The target is small ribosomal subunit protein bS16 from the Parcubacteria group.

Target sequence: MLAIRLSRFGKKNRPVYRLIVSDKTKDPKATYIESLGLYDPREGAKVTNLKEERLKYWIEKGAQLSATVNNLLVGQGALQGEKVKKVKVKKSEEKKEEPKPKEEKKPEPEKAS

Starting minibinder sequence: QLYKRFSKEDYEEYIITAKNLREMFEELIAYAPEDKDYFERQYRIAKKRFENAKSVEEAYKIMSESIQKVDDFLYNQ

None of these binders has been made or tested; all structures and binding effects are predictions.

Trial 1 makes the substitutions N20L+E27N in the binder's first helix, and the predicted consequence for complex formation is a large loss. N20 lies against target Y32 and hydrogen-bonds to the backbone of I33, while E27 forms a salt bridge with target R18, hydrogen-bonds to S35 and touches L38. Leucine has no side-chain hydrogen bonds to offer and asparagine no charge, so either could be responsible. The variant cannot be reliably placed on the target.

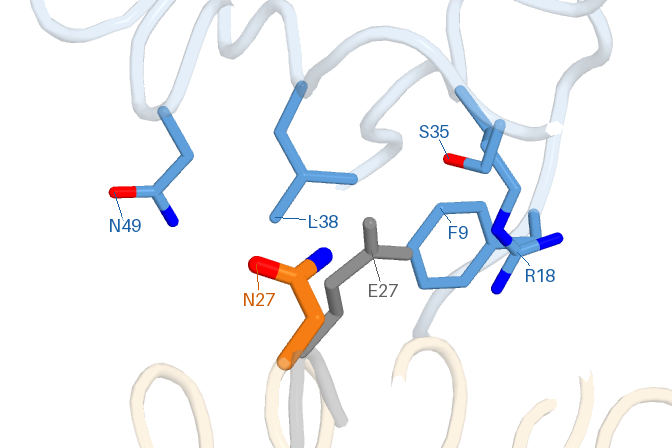
E27N near target R18, S35 and L38, with the variant laid onto the earlier pose (old side chain gray, new orange, target residues blue). In every panel, a dashed line is a polar contact in that particular model; only those that persist from model to model count as bonds in the text.

Trial 2 tests E27W+Y31W. All told, this variant is predicted to bind more weakly. W27 contacts target V16 and L38 but gives up the bonds to R18 and S35. W31 covers target G10, K11, R14 and V16, as Y31 does, but lacks the tyrosine's side-chain hydrogen bonds to the backbone of K11 and R14. The binder shifts, and larger rings apparently do not compensate for the missing polar bonds.

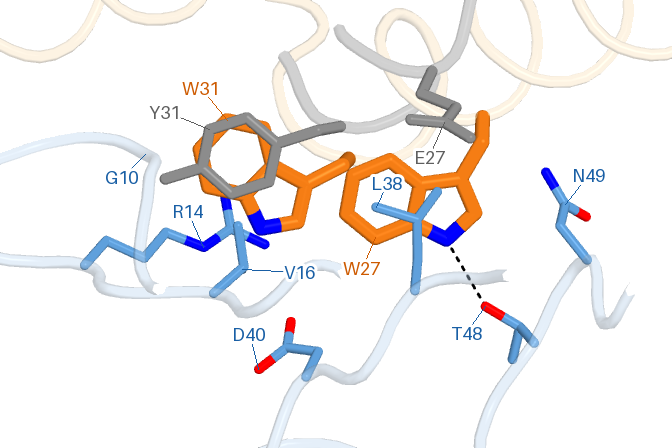
Y31W and E27W with target G10, R14, V16 and L38.

In trial 3, the sequence containing I16A+N20A is expected to bind more loosely. Binder I16 only grazes target I33, whereas N20 holds its backbone, and neither alanine keeps a lasting contact. In the third helix, binder M63 and I67 also lose touch with target Y32 and T31, respectively. N20 is the likelier source of the loss, though the pair does not isolate it.

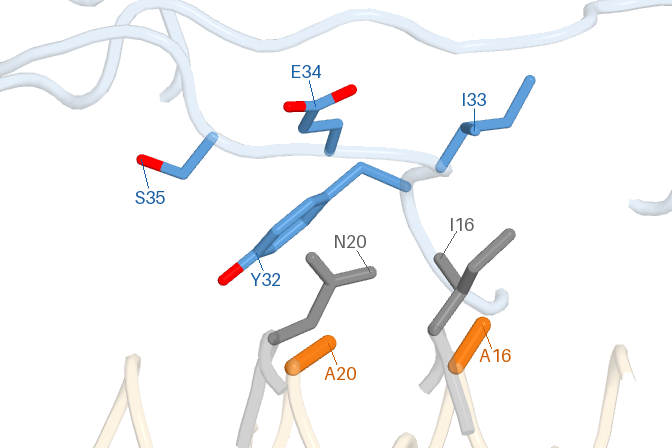
N20A and I16A beside target Y32, I33, E34 and S35.

Trial 4 introduces L74M+Y75F near the end of the third helix, with little predicted consequence for complex formation. M74 retains the leucine's contact with target G10 and K11 and adds F9. F75 rests against target K12 as the tyrosine does, suggesting that the hydroxyl is dispensable. The starting design remains the running best.

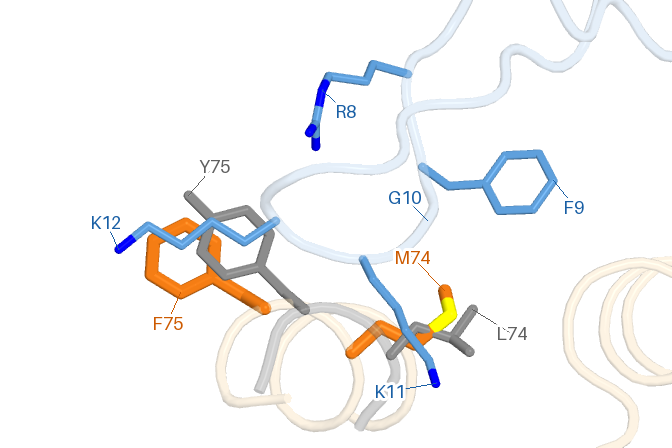
L74M and Y75F along target residues R8 to K12.

Trial 5 tests Y31K+I67Q, a variant predicted to bind much more weakly. It has no dependable modelled position on the target. Y31K removes the ring and hydroxyl that engage the target's K11–R14 loop and puts a positive charge in their place, plausibly a poor match for that basic surface. I67Q simultaneously replaces a nonpolar contact with target T31 and Y32.

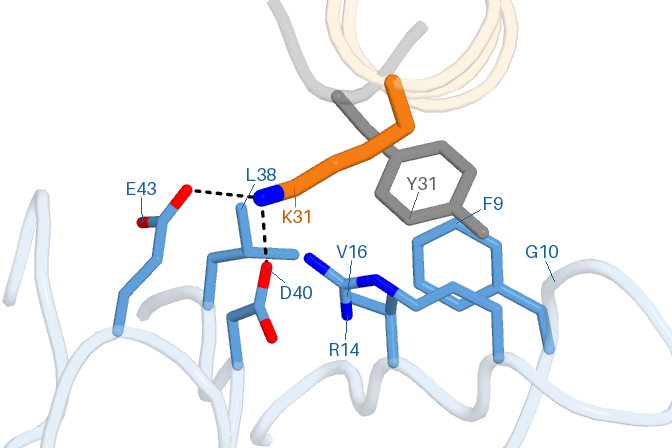
Y31K with target F9, G10, R14 and V16.

In trial 6, the sequence containing L74G+Y75F is expected to bind far more loosely, and no convincing complex emerges. Since this variant differs from that of trial 4 only at position 74, the loss traces to glycine. It leaves no side chain to cover target G10 and K11, and its flexibility may also loosen the helix.

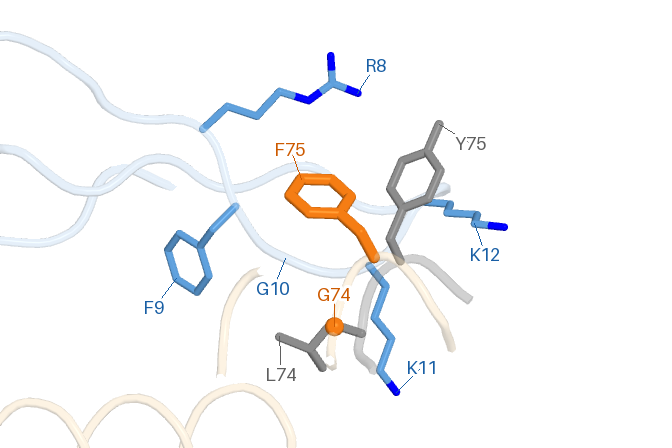
L74G and Y75F along target residues R8 to K12.

Trial 7 makes Y60R+D71N in the third helix, and the predicted consequence is a gain in binding. Y60 leans on target K29, but R60 has no steady partner. D71 brushes target R8, F9 and G10, and N71 brushes only F9. These contacts do not explain the improvement. Both substitutions pass into the running best.

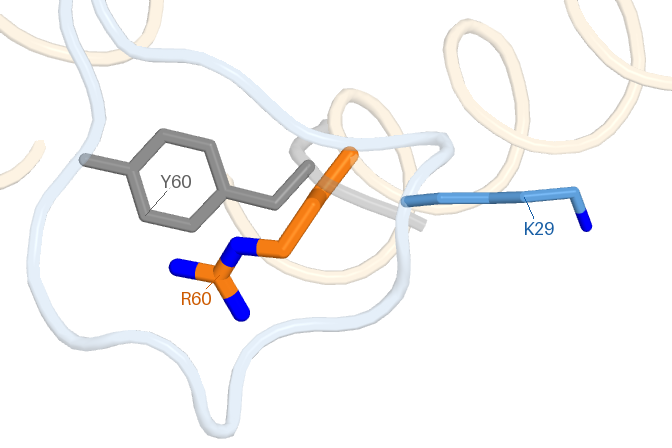
Y60R beside target K29.

Trial 8 tests N20I+E23Q. Overall, the variant is predicted to bind much more weakly than the running best. I20 touches target Y32 and E34 but cannot hydrogen-bond to the I33 backbone. Q23 reduces the glutamate's salt bridge with target K51 to a neutral hydrogen bond. Both polar attachments thus suffer, and a new salt bridge between binder E34 and target R14 evidently fails to make up for them.

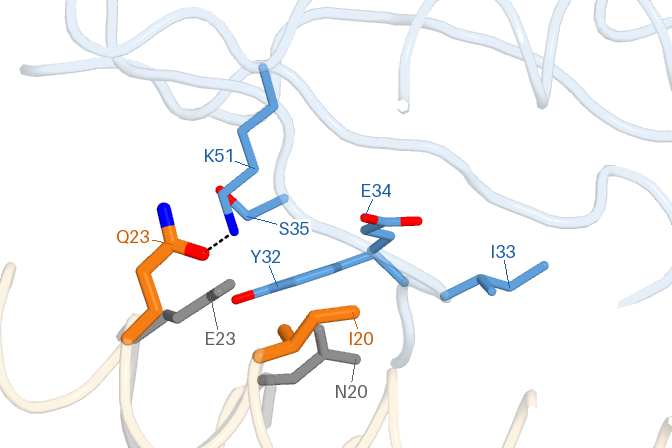
N20I and E23Q with target Y32, I33, E34 and K51.

In trial 9, the sequence containing K19N+I67R is expected to bind more tightly. Binder K19 sits near the like charge of target K51, and N19, which has no persistent contact, removes that likely repulsion. R67 keeps the isoleucine's contact with target Y32 and adds a hydrogen bond to T31, as suits a long side chain with a polar tip. Binder M63 now touches T31 too. Either substitution could account for the gain, and both are carried forward.

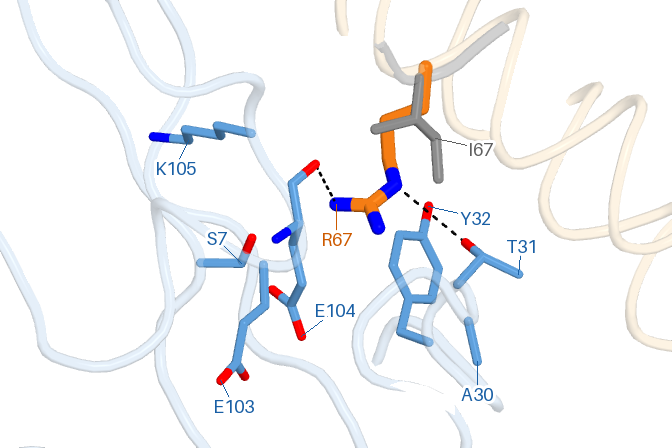
I67R near target S7, T31 and Y32, with the old binder laid onto the new pose.

Trial 10 introduces N71D+Q77E, with a large predicted loss in complex formation. Position 71 still skims target F9, and the terminal E77 lies against target K11 just as Q77 does. Added negative charge might seem suited to this basic loop, but no new salt bridge appears, and the contacts leave the loss unexplained.

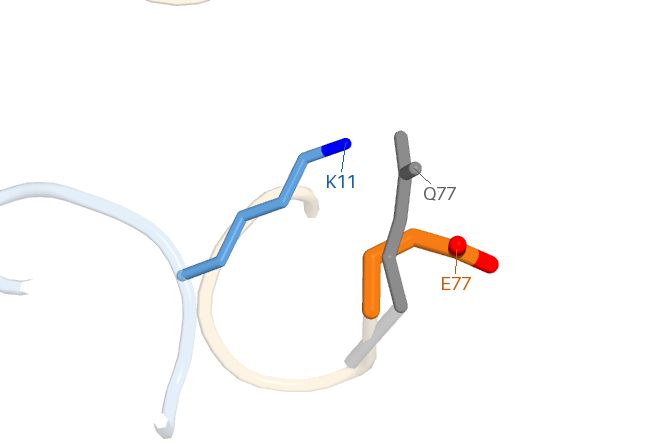
Q77E beside target K11.

Trial 11 tests L28F+N71D. On balance, this variant is predicted to bind more strongly. F28, in the first helix, meets target F9 as the leucine does, and ring against ring may make a better fit. D71 remains marginal to the interface. Binder R67 gains a hydrogen bond to target S7, although it also nears the positive R18. The running best takes both substitutions, restoring the original D71. Its presence here casts suspicion on Q77E in trial 10.

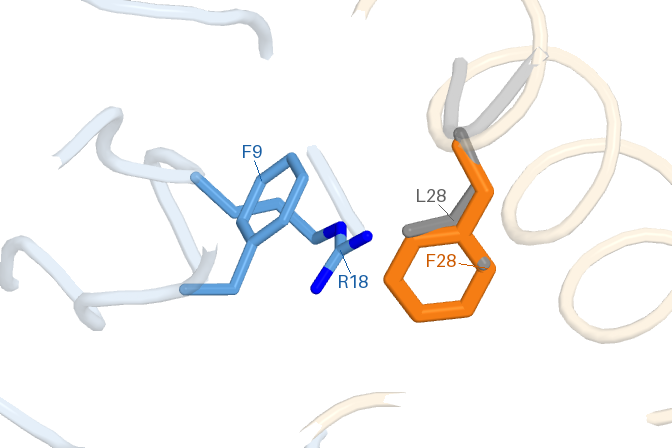
L28F with target F9 and R18.

In trial 12, the sequence containing I16Q+Q77E is expected to bind more loosely. Q16 lightly touches target E34 as well as I33, and position 77 only grazes target K11 before and after. Elsewhere, binder R67 loses its hydrogen bond to target T31, and binder R60 approaches the like charge of target K26. Q77E again accompanies a loss, though it is never tested alone.

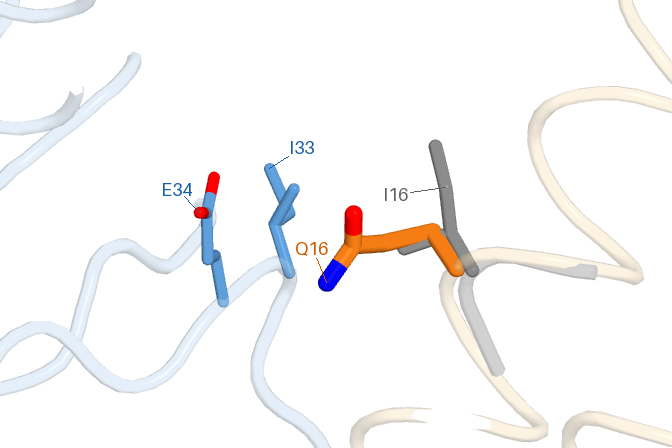
I16Q beside target I33 and E34.

Trial 13 makes F28Y+L74I, and the predicted effect on complex formation is about nil. Y28 keeps a ring against target F9, and I74 still covers target G10 and K11. Binder Y75 gains a backbone hydrogen bond with target K12, while binder E27 loses its bond to S35 and Y31 its contact with F9. Both positions seem to tolerate close relatives, and the running best is unchanged.

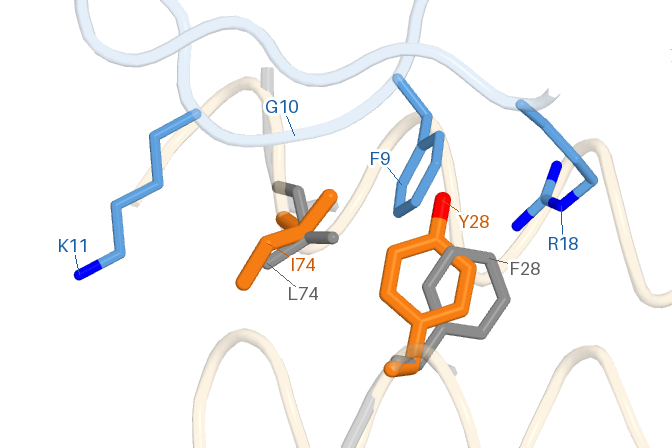
L74I and F28Y with target F9, G10, K11 and R18.

Trial 14 tests R67E+D71I, a variant predicted to bind far more weakly, with no reliable placement on the target. R67 hydrogen-bonds to target S7 and T31 and lies against Y32. Glutamate would relieve the charge conflict with target R18, but is shorter and cannot donate hydrogen bonds as arginine does. The hydrophobic I71, replacing an aspartate that scarcely reaches target F9, may share the blame.

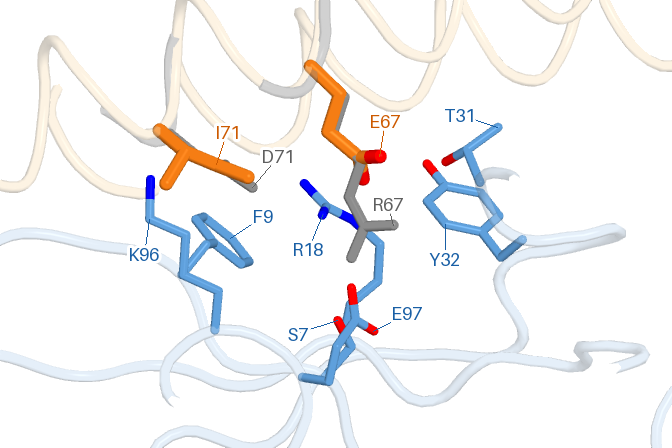
R67E and D71I near target S7, F9, R18, T31 and Y32, with the variant laid onto the earlier pose.

In trial 15, the sequence containing Y31E+D71A is expected to bind more loosely. E31 forms a salt bridge with target R14 but surrenders the tyrosine's backbone bonds and its broad contact across F9, G10, K11, R14 and V16. A71 loses the faint touch on F9. The binder shifts, breaking its hydrogen bonds from N20 to target I33 and from E27 to target S35. Charge complementarity appears to be no replacement for the tyrosine's fit.

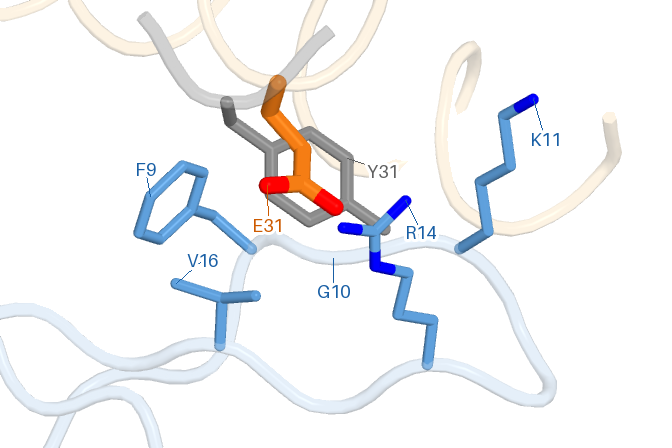
Y31E with target F9, G10, K11, R14 and V16.

Trial 16 introduces L74M+Y75L, and the predicted consequence is a large loss of binding. M74 preserves contact with target G10 and K11. Y75 lies against target R8 and K12, whereas L75 only brushes G10 and K12. Since M74 is tolerated alongside F75 in trial 4, albeit in an earlier background, the missing aromatic ring is the probable cause.

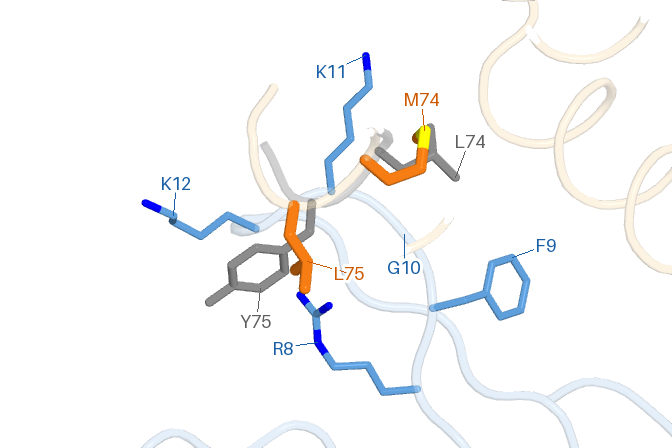
L74M and Y75L along target residues R8 to K12.

The best design overall comes from trial 11 and carries K19N+L28F+Y60R+I67R. It is predicted to bind far better than the starting design, through a confidently modelled interface.

Final sequence: QLYKRFSKEDYEEYIITANNLREMFEEFIAYAPEDKDYFERQYRIAKKRFENAKSVEEARKIMSESRQKVDDFLYNQ

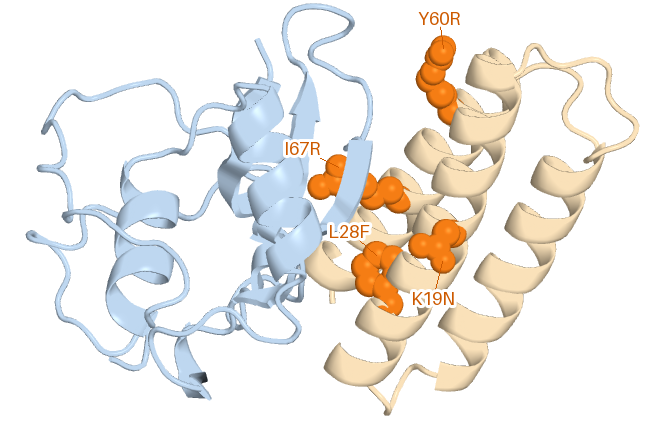
The final complex, with the target in pale blue, the binder in pale orange and the side chains that differ from the start as orange spheres.

The predictions favor a first helix that combines close fit with specific polar bonds. Binder Y31 supplies both along the target's F9–V16 stretch, and an aromatic residue at 28 suits target F9. Binder N20 bonds to the target's I33 backbone, while glutamates at 23, 27 and 34 pair with target K51, R18 and K11. A neutral residue at 19 avoids crowding K51 with positive charge.

On the third helix, they favor M63 and R67 against target T31 and Y32, a sizeable nonpolar side chain at 74 over G10 and K11, and an aromatic ring at 75 beside R8 and K12. Glycine at 74 is disfavored. So, on the evidence of paired substitutions, are leucine at 75, glutamate at 67 or 77, and replacements for N20, E23, E27 or Y31. Although the target surface is basic, added negative charge is not enough: the models favor charge that has a well-placed partner and leaves the existing fit intact.